Designing a minibinder for a CSN8/PSMD8/EIF3K domain-containing protein

The binder covers a largely helical surface of this protein from Notothenioidei, where an acidic stretch with an exposed leucine adjoins a region rich in basic and aromatic side chains. All structures here are predictions, and each effect on binding is a computed judgment of the interface, not a measurement.

Target sequence: MPAAVIMEENYDKVLEQCEAQELEAPGGIATPQVYAQLLSLYLLNNDMNNGRYLWKRIPQAIKSANPELTSIWAVGQRIWQRDFPGVYTTIAAFQWTENILPVMEALRGTNKVFSEDSL

Starting binder sequence: DDDDDDDEEIFDIIIDSIKEIAYKSNGRFSEKDNDDKFTKSDIKDMVDHFVEKAKKDSKSPKALKKQFYLLLLDLRAIIQKQ

Modelled complex:
Amino acid sequence: MPAAVIMEENYDKVLEQCEAQELEAPGGIATPQVYAQLLSLYLLNNDMNNGRYLWKRIPQAIKSANPELTSIWAVGQRIWQRDFPGVYTTIAAFQWTENILPVMEALRGTNKVFSEDSL
Amino acid sequence: DDDDDDDEEIFDIIIDSIKEIAYKSNGRFSEKDNDDKFTKSDIKDMVDHFVEKAKKDSKSPKALKKQFYLLLLDLRAIIQKQ
């Protein structure tokens, strides 16, 4: 298969590809990049259940060795706590890799995460 | 349709088997809710959420397949963390 290309219009395709890669992963453990893409895309979709369960299934050793992954989780915690100033500062505080940066910019530009709850 | 009755019975058997396997997983559950480990409550919530989605998405094979794969990923992680 050709290498996956992350662009704004293909987020759903990338998400499906990463889910398949985790399912097929040798030993049941995907790469840190796959986990980071999954987690960030679940945040972008405001998918708290899938984000929470993903975080629980990621091995602690991978979490400890990969600061980007922990930083994505920190962004997610701010979103779900409705700490929107904390979302912006947390996104700004980390230098994201090429695959994660576009998702984080989309998250930063999305100021409507809480608007459905305000009514 | 006869397939609908068979599918629901098989579905219930699969769900019960999944709960039994998950609850019998050796000693890896946290007793308190936390971000890093599954609890027995998470197992119930995952399965209940899957059942709800399966009933709502019964006419969308792609959506149902996705929900099932996500459930399998969670169960595999629970089983493999012994």

The 82-residue binder meets the target through its second and third helices and the loop preceding the second. Replacements always refer to the binder. Each variant is compared with the baseline, the best design so far, which changes only when a variant beats it.

Q: What happens with K37R+F38E+L70G+L73V?

A: The modelled interface deteriorates sharply, and the binder has no reliable placement. In the baseline, loop residue Phe38 lies against target Tyr53, Lys56 and Arg57, while Leu70 and Leu73 on the third helix cover the region around target Glu19 and Leu23. Removing so much nonpolar surface plausibly hurts, though no single replacement can be blamed.

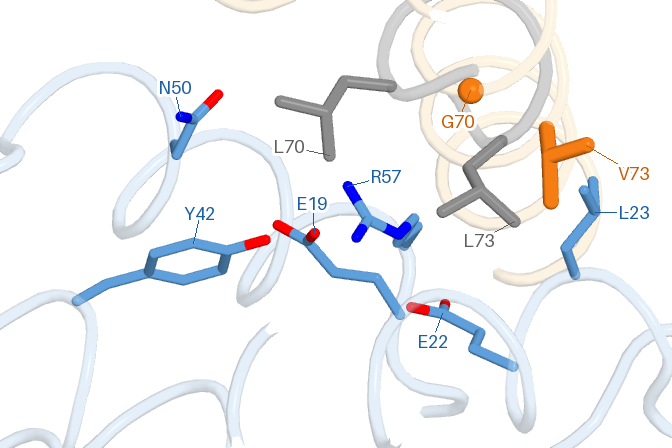
L73V and L70G, laid onto the earlier pose near target Glu19, Leu23 and Arg57, with old side chains gray, new ones orange and target residues blue. The close-ups each come from a single predicted structure, whose polar contacts are dashed; the text goes by what most predictions agree on, which may be fewer bonds.

Q: How does L73F fare alone?

A: It is computed to be unfavorable, and the docking becomes uncertain. Binder Leu73 nestles among target Glu22, Leu23 and Arg57. Phenylalanine is also hydrophobic, so the site probably cares about shape as well.

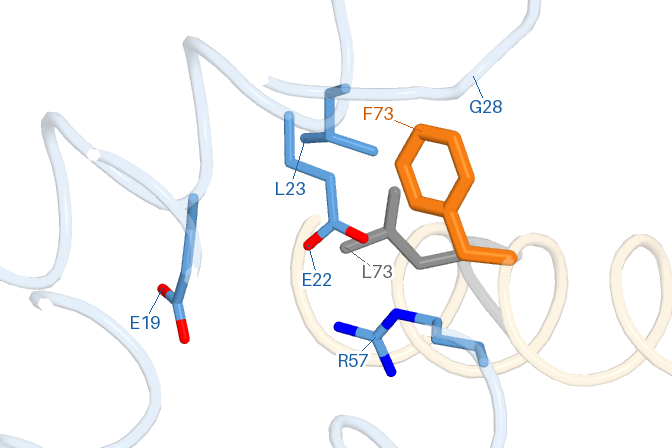
L73F beside target Glu22, Leu23 and Arg57.

Q: What does H49F do on the second helix?

A: The binder is more likely to bind, by the model. Histidine only grazes target Asn49, whereas phenylalanine rests against it, perhaps because a nonpolar ring is easier to bury. Although binder Asp42 stops packing against target Tyr53, H49F enters the baseline.

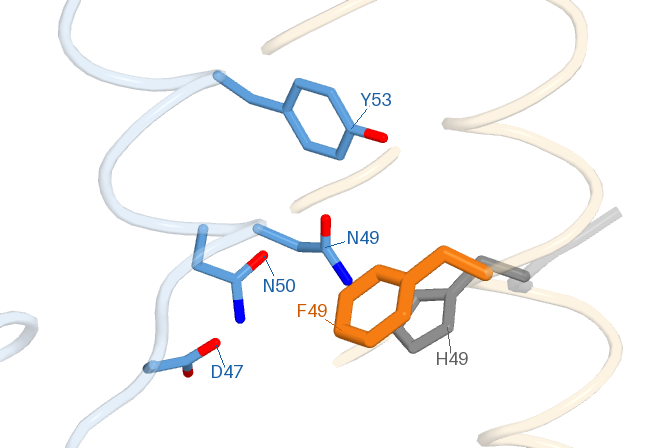
H49F beside target Asn49, Asn50 and Tyr53.

Q: What comes of L70Y+L73I+R76P on the third helix?

A: The combination is computed to be strongly unfavorable, with no dependable pose. Binder Arg76 had hydrogen-bonded to the backbone of target Glu22 and Leu23. Proline cannot donate such bonds and tends to disrupt helices, although reshaping both leucines may contribute too.

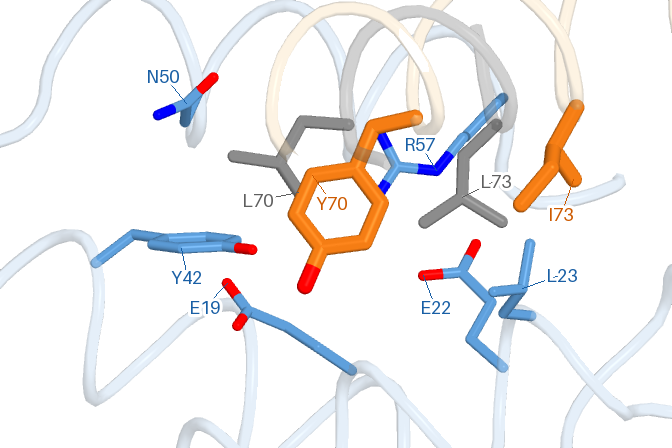
L70Y and L73I, laid onto the earlier pose near target Glu19, Leu23 and Arg57.

Q: How does the model respond to K37W+F38Y+L73M?

A: Binding becomes much less likely, by the model, which cannot place the binder with confidence. Binder Lys37 bonds to target Lys56 through the backbone, so its side chain may matter little. The changes to the packing residues Phe38 and Leu73 are likelier suspects, but are not separated here.

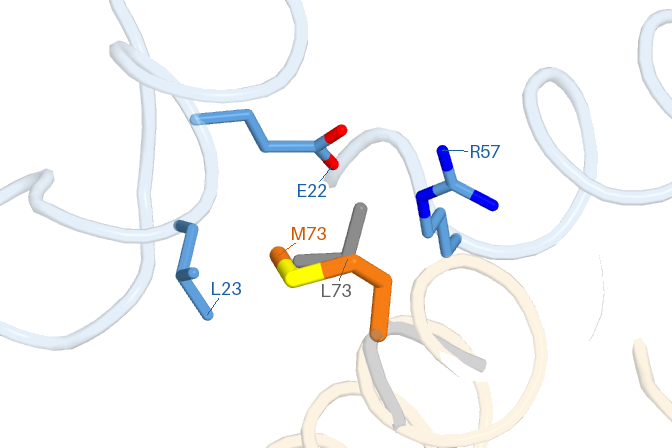
L73M beside target Glu22, Leu23 and Arg57.

Q: What is the effect of D36K+F38Y+Q80F?

A: The modelled interface deteriorates greatly, leaving no trustworthy pose. Binder Asp36 had a hydrogen bond to target Trp55 and a salt bridge with target Lys63, which a lysine would be expected to repel. Phenylalanine also lacks the amide with which binder Gln80 bonded to the backbone of target Gly27.

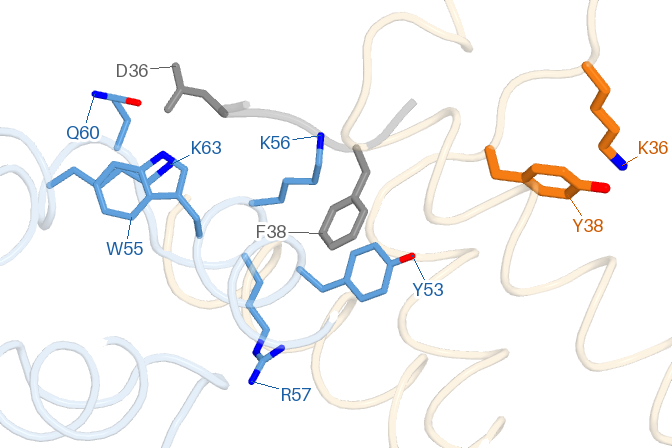
F38Y and D36K, laid onto the earlier pose near target Trp55, Lys56 and Lys63.

Q: Where does D36N+V47L+Q67F+A77T lead?

A: It is computed to be very unfavorable. Binder Asn36 hydrogen-bonds to target Trp55 and Lys63 but, being neutral, forms no salt bridge. Binder Thr77 still meets target Arg57, yet nearby Arg76 and Lys81 lose their bonds to the target backbone, hinting that the extra bulk shifts the helix. Binder positions 47 and 67 have little or no contact either way.

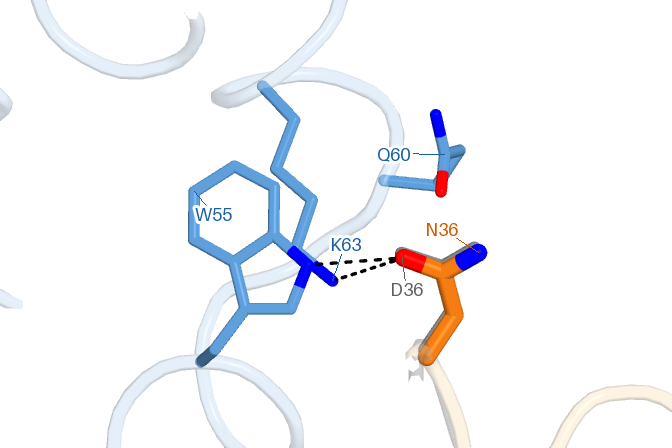
D36N beside target Trp55, Gln60 and Lys63.

Q: How about D36E+K66N+R76F?

A: This variant is less likely to bind, by the model. Binder Glu36 keeps the aspartate's partners, so the cost may lie elsewhere. Asn66 gives up the salt bridge to target Glu19, and Phe76 loses the arginine's hydrogen bonds, merely brushing target Gly27.

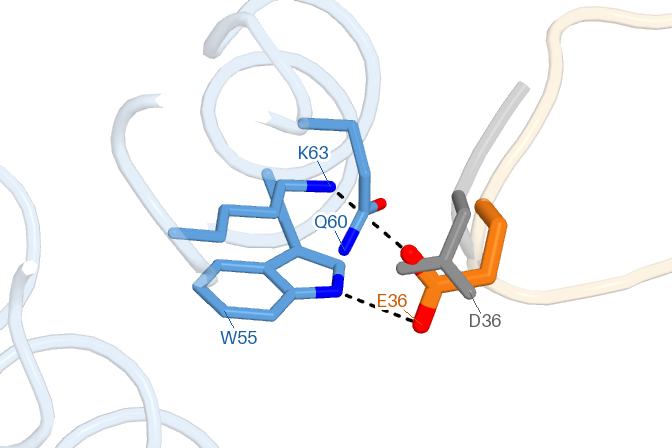
D36E beside target Trp55, Gln60 and Lys63.

Q: What does F50Y do on the second helix?

A: The modelled interface deteriorates. Binder Phe50 had no stable contact, while tyrosine lightly touches target Asn50 and Tyr53, and neighboring binder Phe49 now packs against both. These added contacts do not explain the decline.

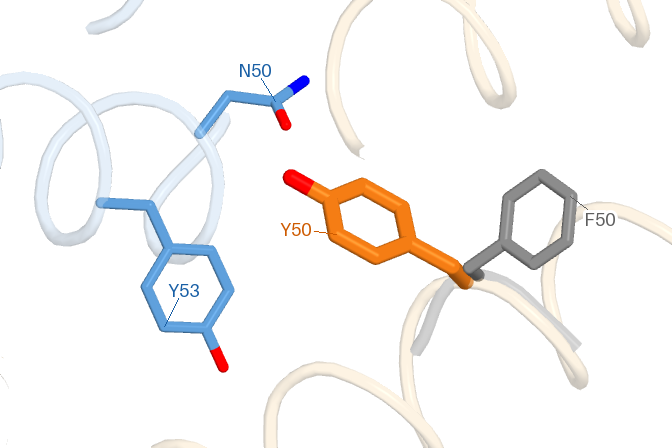
F50Y beside target Asn50 and Tyr53.

Q: What follows from D45E+Q67P+L73N?

A: The set is computed to be highly unfavorable, and the pose becomes unreliable. Binder Asp45 and Gln67 were only at the fringe of the interface, but proline may distort the third helix, and asparagine puts a polar group where Leu73 met target Leu23.

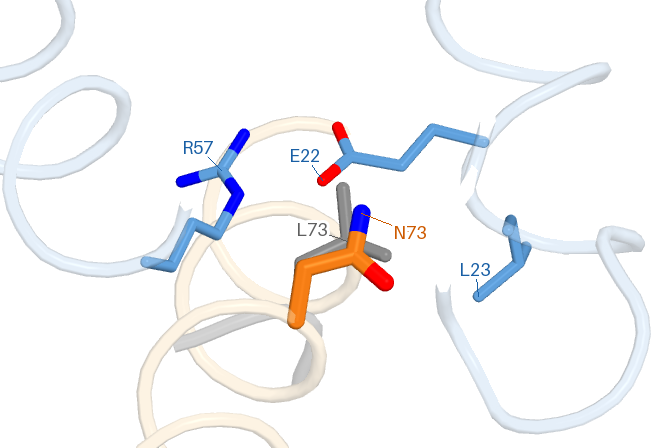
L73N beside target Glu22, Leu23 and Arg57.

Q: How does M46A+F50Y+L70F turn out?

A: The modelled interface improves, and all three join the baseline. Binder Ala46 keeps the methionine's packing and backbone hydrogen bond with target Tyr53. Phe70 extends the leucine's contact with target Glu19 to Leu23, and binder Lys53 gains a salt bridge with target Asp47. Some contacts go, including the bridge from binder Lys62 to target Glu16. Since F50Y was unfavorable alone, the gain presumably comes from the other replacements or from the combination. Perhaps the small alanine makes room for the surrounding rings.

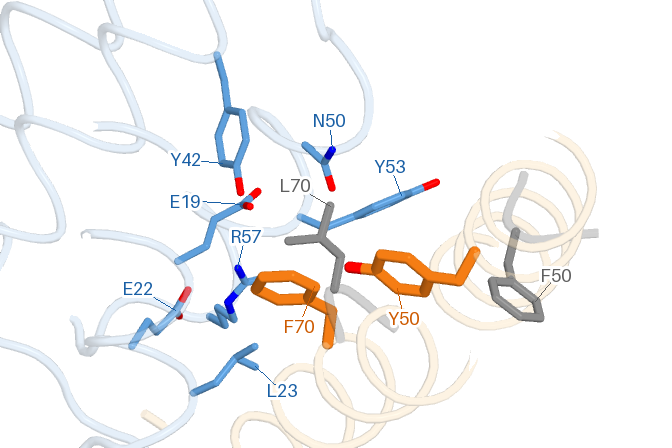
L70F and F50Y near target Glu19, Leu23, Asn50 and Tyr53.

Q: What does D35E do in the loop?

A: It is computed to be unfavorable. Binder Asp35 lies against target Trp73 and hydrogen-bonds to Gln77. Glutamate keeps both and adds a bond to Trp73, so the contacts do not account for the result. The longer, more flexible side chain may cost more to hold in place.

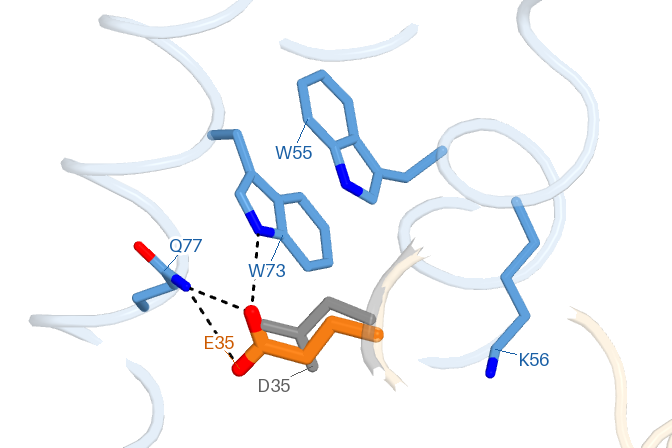
D35E beside target Trp73 and Gln77.

Q: What results from D42F+F70Y+A77V+Q82R?

A: The binder is far less likely to bind, by the model, and finds no convincing position. Binder Asp42 had salt bridges with target Arg52 and Lys56, which phenylalanine cannot form. Valine may also crowd target Arg57, and Tyr70 brings a hydroxyl toward target Leu23. Binder Gln82 had no lasting contact.

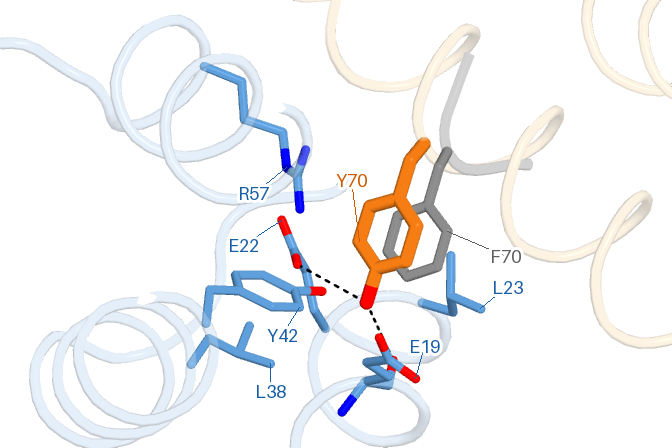
F70Y beside target Glu19, Leu23 and Arg57.

Q: How does D35F+F49K+R76K compare?

A: The modelled interface deteriorates severely, with no credible pose. Binder Phe49 had spread across target Asn49, Asn50 and Tyr53, a surface that a charged, flexible lysine probably covers poorly. Phe35 also cannot hydrogen-bond to target Gln77. Binder Arg76 touches only target Gly27 in this baseline, so it has less to lose.

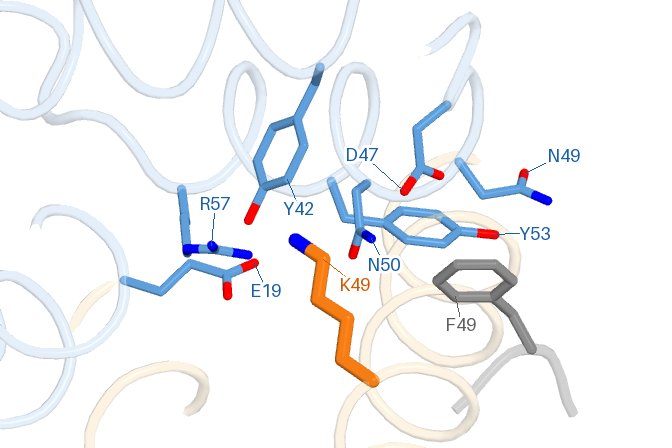
F49K, laid onto the earlier pose near target Asn49, Asn50 and Tyr53.

Q: What happens with D35E+A46L+V51L?

A: Together they are computed to be strongly unfavorable. Binder Glu35, already costly alone, keeps its partners. Leu46 still packs against target Tyr53 but loses the backbone hydrogen bond, and binder Asp42 loses its bridge to target Arg52, suggesting that leucine nudges the second helix away. Binder position 51 stays off the interface.

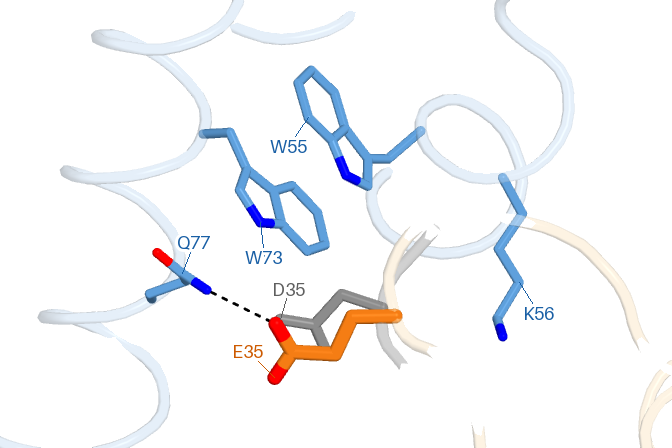
D35E beside target Trp55, Trp73 and Gln77.

Q: What is the outcome of I10E+K19E+N26K+Y69K?

A: The variant is more likely to bind, by the model, and becomes the baseline. The first three positions have no steady contact with the target, and binder Lys69 skims target Leu23 as the tyrosine did. The contacts offer no explanation, though the new charges might suit the binder's fold or the acidic target surface near Lys69.

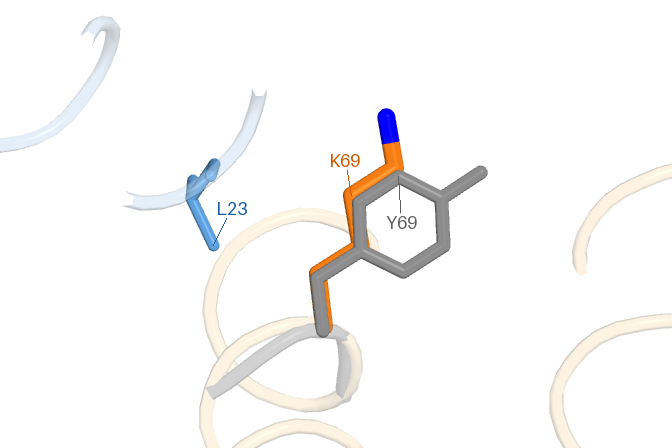
Y69K beside target Leu23.

Q: How does D35E+K37Y+A77T perform?

A: It is computed to be very unfavorable, and the placement is no longer dependable. The replacements fall where the binder met target Trp73 and Gln77, Lys56, and Arg57, respectively. D35E was unfavorable alone, and A77T appeared in an earlier poor variant, so this says little about Tyr37.

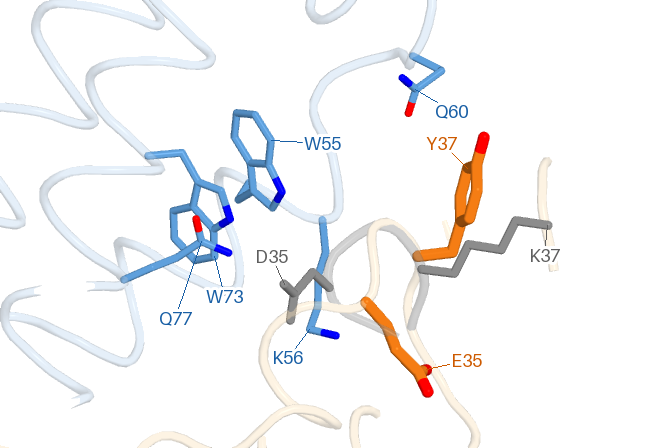
D35E and K37Y near target Lys56, Trp73 and Gln77.

Q: What comes of D2E+K37Y+V51L?

A: The modelled interface improves, and all three are kept. Binder Tyr37 preserves the backbone hydrogen bond to target Lys56, and Asp35 gains a hydrogen bond to target Trp73. Binder positions 2 and 51 remain out of contact. Removing a positive charge near a basic surface may help, but no replacement is isolated. K37Y and V51L, both seen in poor variants, are evidently tolerated in this company.

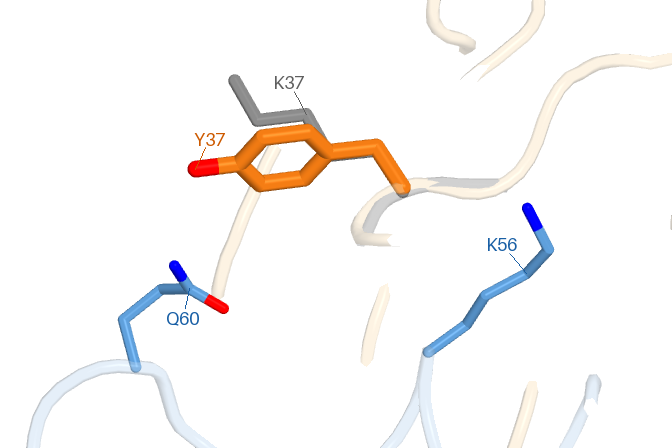
K37Y beside target Lys56 and Gln60.

This variant is the best overall, with a confidently predicted interface, and is far more likely to bind than the starting design, by the model. It carries D2E+I10E+K19E+N26K+K37Y+M46A+H49F+F50Y+V51L+Y69K+L70F.

Final binder sequence: DEDDDDDEEEFDIIIDSIEEIAYKSKGRFSEKDNDDYFTKSDIKDAVDFYLEKAKKDSKSPKALKKQFKFLLLDLRAIIQKQ

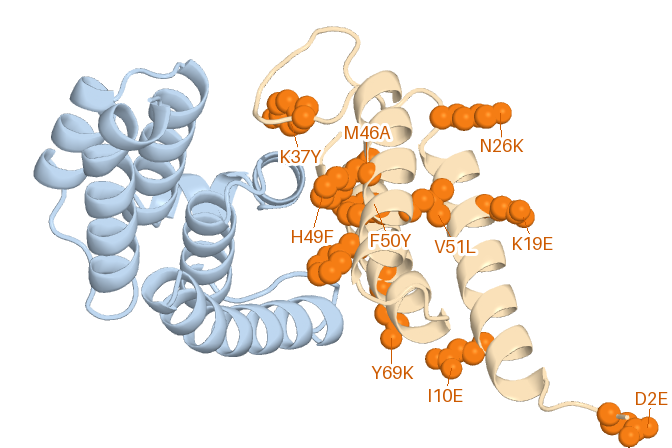
The whole final complex, with the target pale blue, the binder pale orange and side chains that differ from the start as orange spheres.

The predictions favor a binder that answers the target's basic region with acids: Asp42 facing target Arg52 and Lys56, Asp36 facing Lys63 and Trp55, and Asp74 facing Arg57. At binder position 35, beside target Trp73 and Gln77, aspartate is preferred to glutamate. In the other direction, binder Lys66 and Lys53 pair with target Glu19 and Asp47.

Between these charges, the predictions favor closely fitted nonpolar side chains. Binder Phe38, Ala46 and Phe49 gather around target Tyr53, Phe70 and Leu73 cover target Leu23, and a small Ala77 sits against target Arg57. Single replacements support phenylalanine over histidine at 49 and leucine over phenylalanine at 73, while most other preferences are inferred from combinations or from contacts alone.

The model's results argue against replacing binder Leu73 or Phe38, removing the negative charge at 36 or 42, enlarging Ala77, or putting proline in the third helix. Added contacts are not enough to make a replacement favorable, so each is best judged together with its neighbors.